Our subject is one face of a rhodanese-like protein from the Bacteroidota/Chlorobiota group. It takes in the target's N-terminal tail, neighboring loops and stretches of helix, and mixes hydrophobic side chains with charged ones. We cover it with an 88-residue minibinder and try substitutions, always against the best design so far, which we call the template. Every structure here is computed, and every gain, loss or tie is an estimate rather than a measurement.

The target: MDITEIRTPKRSKNHMIPNKIGTEPDLVEVDTTWCSIQPMQVAQGVLTVGELEVHHHQKKDLPVIDVRKPDTTGAVSISGSKYIPYDELVERMDELDENNPTIFFCNGPQCPQSSIAIKNLLSAGYPANKILYYRGGMHDWITLGLPVQGSLQGK

The starting binder: QIPYHSIMHLIDIDDDDDYKYDLVTQLGNTVYEIFDEKASKKYVKKVIKQAKKQLKENNIEAEIETIFVKDEKDYKKKLRKILKKYFD

Here is the predicted structure of the unmutated complex.
């Protein structure tokens, strides 16, 4: 794997890792542009994975789905991922392979789109044990300098 | 089991020109806590304590490895060395 770009963290007023919101235990508070972040576990039976698990998943030629809306992609995605917007995913379930695990991601822990996509698939009867949630998304993927397709926005 | 996968980016919050380089990431069974070497001991202790609490609350079996960096060049060098252990 070619690690091409490691990003310097932006300045933040908050020195703490995100704190739980007492009245909303599924969300955590952060001090940056992220007013809230998604929980570590989206739903029962759905595993949460990190960058290493995504890497191994792709080595096995297993699918990784970008569920972001086009206006939120910044024209950059995980190299080799397939684009299916979260609000089209149930209608396009025949494009998924229920016999093998599939990774779903969006912009990162601040982004609810993959959480929504996963909950919609579960409500439609998709098996929970075939869904993997890559919570770190594009934010963490880009920060670690892992391979992307397209150009980085904001530079 | 649910891996601890949240990258937090904290930058220098002091009123001087010093910058802090913070990163929290989990690779395999190791949570890497990367700090600016100028970060206060109080701040570092708080971050590690909160990370241990989150690992327990989520039943994550992982070790915490603390790494200190002196500048942006050192940050990128040490992070690249860590990533090469996992992403070759």
């Amino acid at each position: 794997m070619d690690i091409t770009e490691i990003r310097t963290p932006k300045r933040s007023k908050n020195h703490m890792i995100p704190n739980k919101i007492g009245t909303e235990p599924d969300l955590v508070e952060v001090d940056t542009t992220w007013c809230s972040i998604q929980p570590m576990q989206v739903a029962q039976g759905v595993l949460t994975v990190g960058e290493l698990e995504v890497h191994h998943h792709q080595k096995k030629d297993l699918p990784v789905i970008d569920v972001r809306k086009p206006d939120t992609t910044g024209a950059v995605s995980i190299s080799g991922s397939k684009y299916i917007p979260y609000d089209e995913l149930v209608e396009r379930m025949d494009e998924l392979d229920e016999n093998n695990p599939t990774i779903f991601f969006c912009n990162g822990p601040q982004c609810p789109q993959s959480s929504i996509a996963i909950k919609n698939l579960l409500s439609a009867g998709y098996p929970a044990n075939k869904i993997l949630y890559y919570r770190g998304g594009m934010h963490d993927w880009i920060t670690l300098g892992l391979p992307v397709q397209g150009s980085l926005q904001g530079k | 089991q649910i891996p601890y996968h949240s990258i937090m980016h904290l930058i220098d919050i002091d009123d001087d020109d010093d910058y802090k380089y913070d990163l929290v990431t989990q690779l395999g069974n190791t949570v890497y806590e990367i700090f600016d070497e100028k970060a206060s001991k109080k701040y570092v202790k708080k971050v590690i304590k909160q990370a241990k609490k989150q690992l327990k609350e989520n039943n994550i079996e992982a070790e915490i490895e603390t790494i200190f960096v002196k500048d942006e060049k050192d940050y990128k060098k040490k992070l690249r060395k860590i990533l090469k252990k996992y992403f070759d």

At the outset, the binder's third helix lies along the target's Ile6, Leu52 and Leu144, while its N-terminal end reaches Met40 and His139.

## Design 1

We begin with Leu10→Asp and Asp18→Pro. The binder's Leu10, in the first helix, only grazes target Pro9, and Asp18 sits in a loop with no lasting hold on the target.

The modelled interface is essentially unchanged. The binder repositions, but neither new residue finds a stable partner, so we keep the starting template.

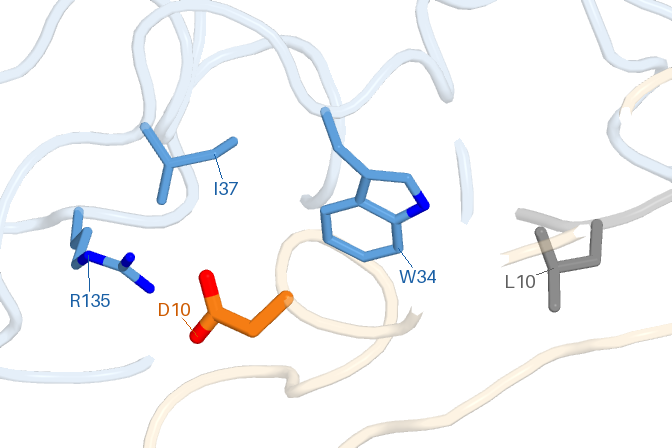
Leu10→Asp near target Trp34, Ile37 and Arg135, with the old binder overlaid on the new pose; the old side chain is gray, the new one orange and the target blue. The close-ups each come from a single predicted structure, whose polar contacts are dashed; some don't hold up in repeat predictions, and the text doesn't count them.

## Design 2

Now Leu10→Asp comes with Tyr4→Gly. Tyr4, in the binder's N-terminal loop, rests against target Met40, while Leu10 has just its glancing contact with Pro9.

This is a predicted gain. The binder shifts, Gly4 makes a backbone hydrogen bond with target Gly50, and Asp10 lies against Met40 and forms a salt bridge with Arg135. Binder His5 also reaches Met40 and Thr48. Asp10 found no such partners in the previous design, so removing the bulky tyrosine may let the backbone approach and bring the charges together. Both substitutions enter the template.

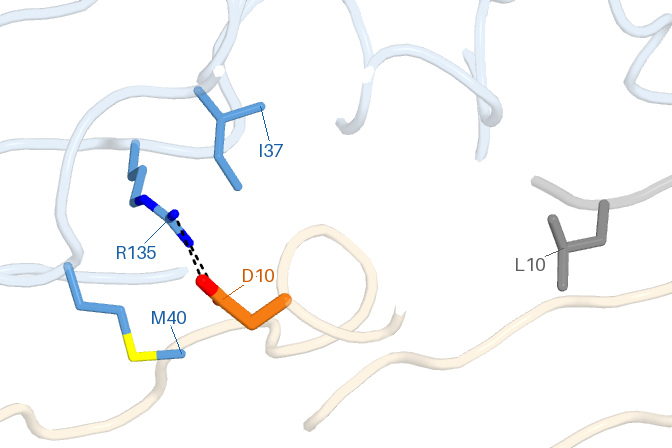
Leu10→Asp beside target Ile37, Met40 and Arg135, with the old binder overlaid on the new pose.

## Design 3

Next come Asp10→Gln and Arg80→Asn. Asp10 contacts target Met40 and Arg135, and Arg80, in the third helix, leans on target Ile6.

The modelled interface deteriorates. Gln10 keeps Met40 but loses the salt bridge, as we might expect of a neutral amide, and the shorter Asn80 no longer holds Ile6. Either loss could matter, and new contacts in the shifted pose apparently do not compensate.

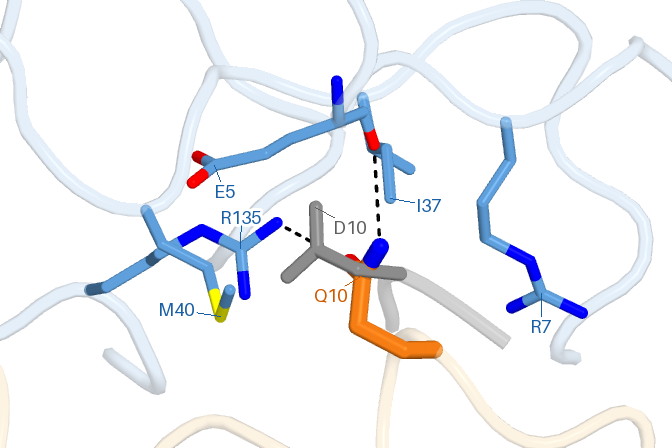
Asp10→Gln with target Glu5, Arg7, Ile37, Met40 and Arg135.

## Design 4

Here we try Pro3→Leu and Asp18→Pro. The binder's Pro3 skims the target from Leu47 to Gly50, along with Glu53, and Asp18 has no regular partner.

The pair is computed to be neutral. The pose moves, neither new residue engages the target consistently, and binder His5 loses Thr48. The template stands.

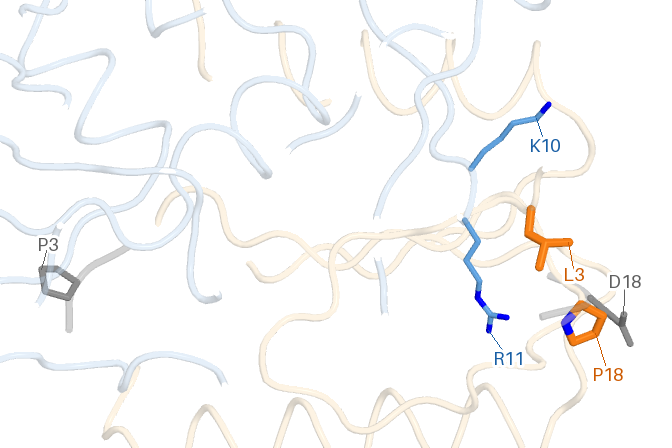
Pro3→Leu and Asp18→Pro, with target Lys10 and Arg11 drawn and the old binder overlaid on the new pose.

## Design 5

This time Pro3→Leu is paired with Ile2→Asn. The binder's Ile2 sits against target Met40 and Thr48, next to the loosely placed Pro3.

The modelled interface improves. Leu3 takes over Met40 and Thr48, while Asn2 makes backbone hydrogen bonds with Thr48 and Gly50 and also hydrogen-bonds to Glu53. Gly4 gives up its bond to Gly50, and His5 moves over to target Glu51, Asp140 and Thr143.

Leucine gained nothing when Ile2 was its neighbor, so the substitutions probably cooperate: a polar residue pairs with the target strand, and a hydrophobic one covers the methionine. We carry both forward.

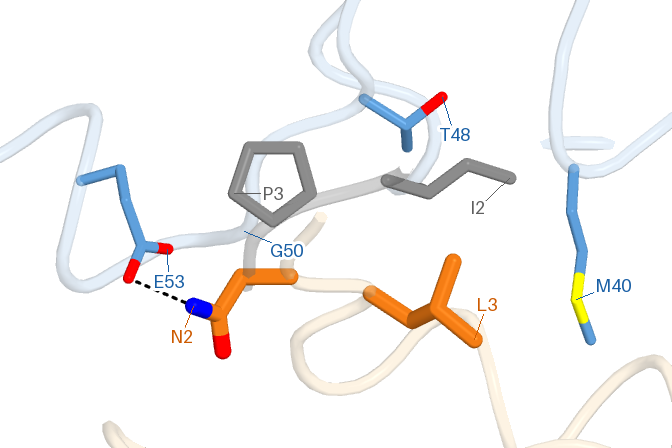
Ile2→Asn and Pro3→Leu with target Met40, Thr48, Gly50 and Glu53, the old binder overlaid on the new pose.

## Design 6

We turn to His9→Ile and Leu27→Ile. His9, in the first helix, contacts target Pro109 and hydrogen-bonds to Asp140. The binder's Leu27, in a strand, brushes target Leu52.

The result is a predicted loss. Ile27 settles against Leu52, but Ile9 merely grazes Thr32, and in the altered pose Asn2 loses Gly50 and Glu53. An isoleucine side chain cannot hydrogen-bond to Asp140, which may outweigh the added packing.

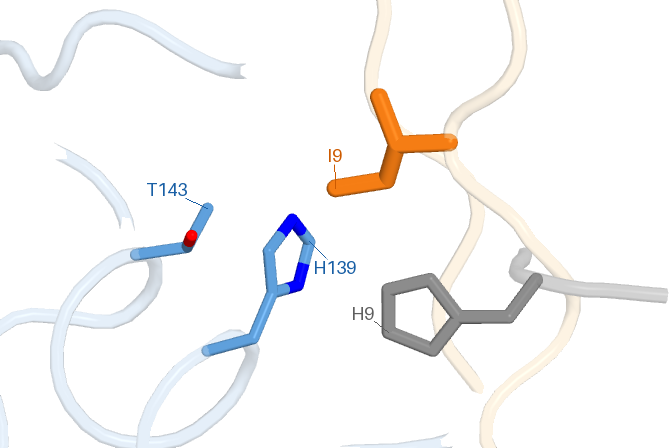
His9→Ile with target His139 and Thr143, the old binder overlaid on the new pose.

## Design 7

Consider Gly4→Arg with Tyr86→Met. Gly4 lightly touches target Gly50 and Glu51, and Tyr86, late in the third helix, rests on Leu52.

This is computed to be strongly unfavorable. The binder cannot be placed reliably, so we have no new contacts to interpret. Arginine might crowd a spot that suits glycine, or the aromatic ring at 86 might be missed.

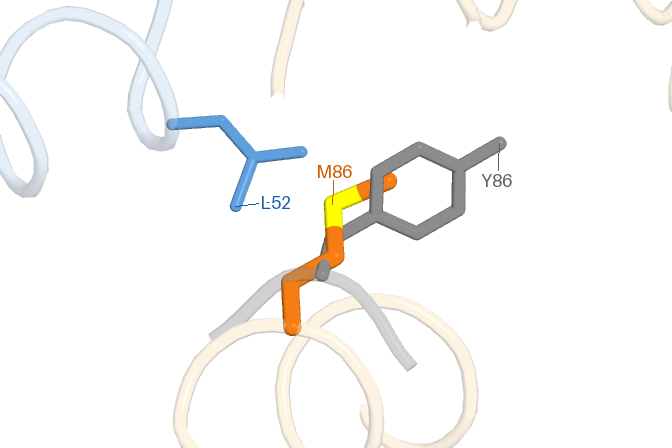
Tyr86→Met beside target Leu52.

## Design 8

The substitutions are Leu3→Glu and Leu79→Phe. Leu3 covers target Met40 and Thr48, and Leu79, in the third helix, contacts Ile6.

Together they are predicted to diminish binding sharply. Glu3 only skims target Glu53, Phe79 moves to Leu144, and hydrogen bonds from Asn2 and His5 disappear as the binder shifts. A carboxylate is plausibly a poor cover for methionine, though the larger ring at 79 may share responsibility.

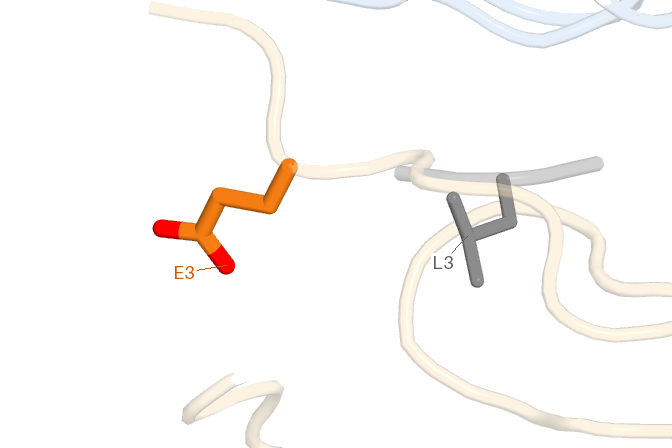
Leu3→Glu, with the old binder overlaid on the new pose and no target residue near enough to draw.

## Design 9

Now we make Ser6→Gln and Asp22→Ala. Ser6, in the first helix, hydrogen-bonds to target Arg135 and, through its backbone, to Asp140. Asp22, in a loop, has faint contact with Pro9 and Arg11.

The modelled interface deteriorates markedly. Gln6 lies against Met40 and Arg135 without those hydrogen bonds, Ala22 has no stable partner, and Asn2 and His5 lose bonds too. Serine's small size may be what lets the helix sit close, although the second substitution prevents a firm conclusion.

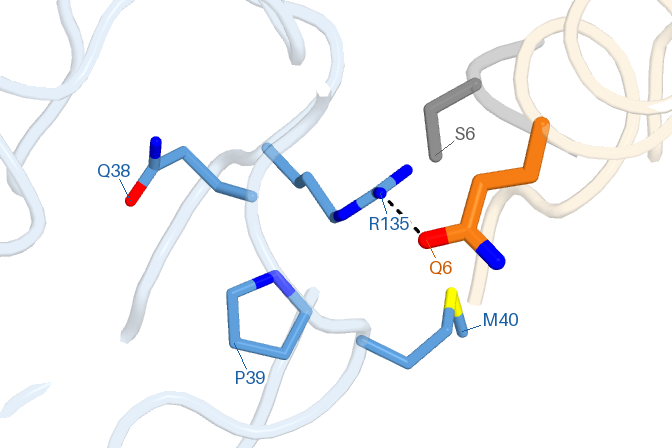
Ser6→Gln with target Gln38, Pro39, Met40 and Arg135, the old binder overlaid on the new pose.

## Design 10

Take Leu3→Asn and Asp10→Tyr. Both original residues contact target Met40, with Leu3 also on Thr48 and Asp10 paired with Arg135.

We see a large predicted loss. The binder moves, Tyr10 finds Trp34, Ile37 and Pro109, and Asn3 only brushes the region around Thr48. The ring's new contacts seem insufficient to replace both the salt bridge and the packing against Met40.

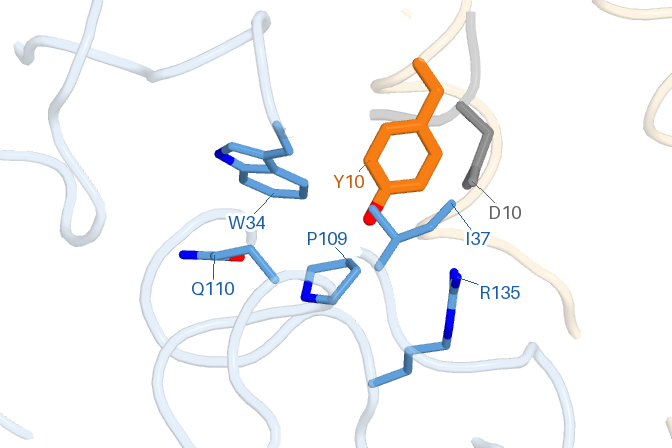
Asp10→Tyr among target Trp34, Ile37, Pro109, Gln110 and Arg135, with the old binder overlaid on the new pose.

## Design 11

Asp10→Leu restores the starting residue, alongside Gln50→Glu. Asp10 holds target Met40 and Arg135, whereas the binder's Gln50, in the second helix, has no persistent target contact.

The combination is computed to be unfavorable. Neither new residue engages the target, and Asn2 loses its bonds to Gly50 and Glu53. Since position 50 is uninvolved before and after, the missing aspartate is the likelier cause.

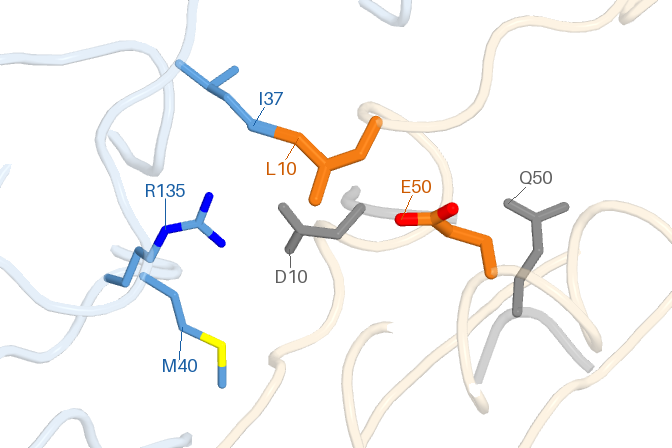
Asp10→Leu and Gln50→Glu, with target Ile37, Met40 and Arg135 drawn.

## Design 12

Next are loop neighbors, Tyr21→Arg and Asp22→Glu. Tyr21 rests against target Thr8, and Asp22 grazes Pro9 and Arg11.

The predicted loss is severe, and no dependable arrangement of the complex emerges. The modest earlier contacts do not explain so large an effect. Both designs that replace Asp22 fare very poorly, but neither changes it alone.

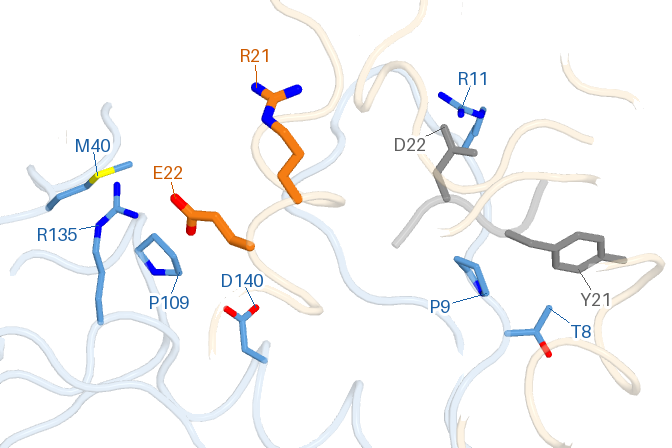
Tyr21→Arg and Asp22→Glu overlaid on the earlier pose, with target Thr8, Pro9, Arg11, Met40, Pro109, Arg135 and Asp140.

## Design 13

Here we have Thr25→His and Arg80→Lys. Thr25, in a strand, lightly contacts target Glu51 and Leu144. Arg80 lies against Ile6 and hydrogen-bonds to the backbone of target Ile3 and Thr4.

These are predicted to diminish binding. His25 gains a hydrogen bond to Glu51 and contacts with Asp140 and Leu144, but Asn2 loses Gly50 and Glu53. Lys80 keeps Ile6 without the backbone bonds. Arginine's branched tip may offer something that charge alone does not, or the histidine may displace the N-terminal loop.

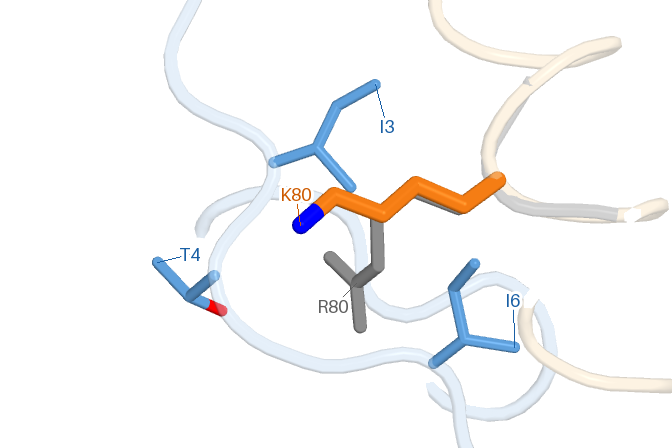
Arg80→Lys with target Ile3, Thr4 and Ile6.

## Design 14

We now test Leu3→Lys and Asp17→Glu. Leu3 sits on target Met40 and Thr48, and Asp17, in a loop, forms a salt bridge with Arg11.

The modelled interface deteriorates. Lys3 makes only slight contact with Thr48, and Glu17 loses Arg11 despite keeping its charge. Like glutamate and asparagine, lysine fails to cover Met40, suggesting that position 3 suits a hydrophobic side chain. Length may also matter at 17.

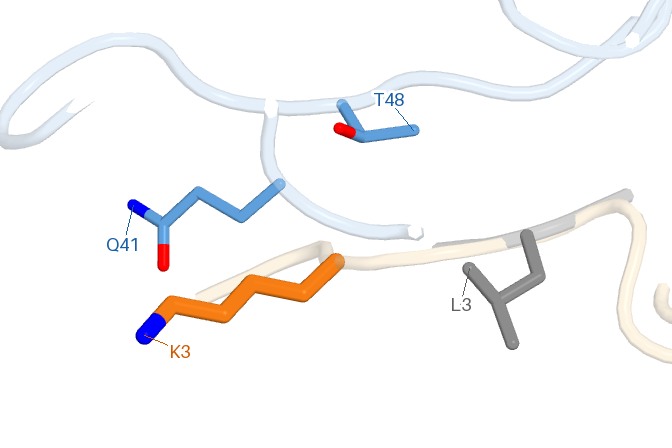
Leu3→Lys near target Gln41 and Thr48, with the old binder overlaid on the new pose.

## Design 15

Asn2→Ile is combined with Asp17→Glu. Asn2 hydrogen-bonds to target Thr48, Gly50 and Glu53, and Asp17 pairs with Arg11.

The outcome is a predicted loss. Ile2 reclaims Met40 and Thr48, Leu3 leaves Met40, and His5 loses its bond to Glu51. This fits the idea that asparagine sets the loop's alignment, but Glu17 again misses Arg11, so we cannot separate the effects.

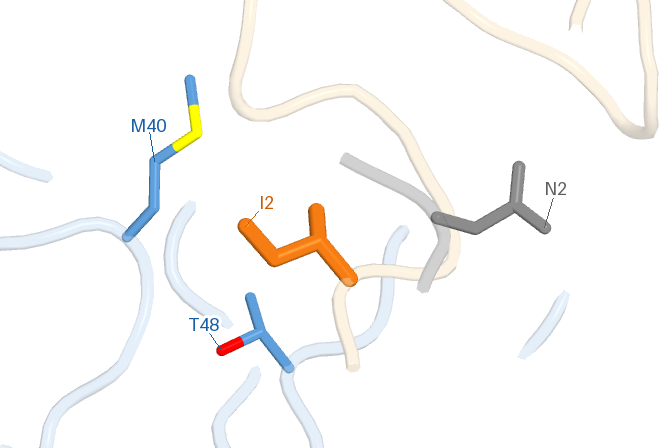
Asn2→Ile with target Met40 and Thr48, the old binder overlaid on the new pose.

## What the target asks of a binder

The best overall is design 5, carrying Ile2→Asn, Pro3→Leu, Tyr4→Gly and Leu10→Asp. Its interface is confidently modelled and represents a large predicted gain over the start.

Its sequence: QNLGHSIMHDIDIDDDDDYKYDLVTQLGNTVYEIFDEKASKKYVKKVIKQAKKQLKENNIEAEIETIFVKDEKDYKKKLRKILKKYFD

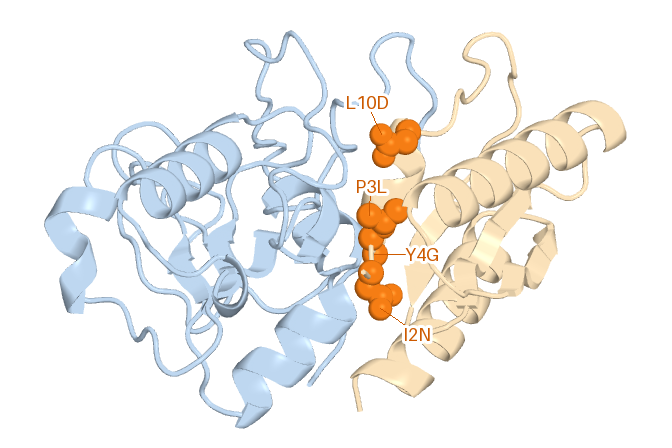
The whole final complex, with the target pale blue, the binder pale orange and side chains that differ from the start as orange spheres.

The predictions favor a closely fitted N-terminal loop: asparagine at binder position 2 to hydrogen-bond with the target from Thr48 to Glu53, hydrophobic leucine at 3 to cover Met40, and glycine at 4. Just beyond, they favor small, polar Ser6 and acidic Asp10 at target Arg135, His9 at Asp140, and the short carboxylate of Asp17 at Arg11.

The third helix supplies a largely hydrophobic surface, with binder Leu79, Leu83, Tyr86 and Phe87 covering target Ile3, Ile6, Leu52 and Leu144, while Arg80 bonds to the tail's backbone. Binder Tyr21 and Glu72 meet target Thr8.

Because substitutions came in pairs, these individual preferences remain inferences. Still, the predictions argue against polar or charged side chains at 3, bulk at 4 or 6, losing the negative charge at 10, and disturbing positions 21 and 22. Even swaps that preserve charge at 17 or 80 deserve caution, as do new contacts that come at the expense of the N-terminal hydrogen bonds.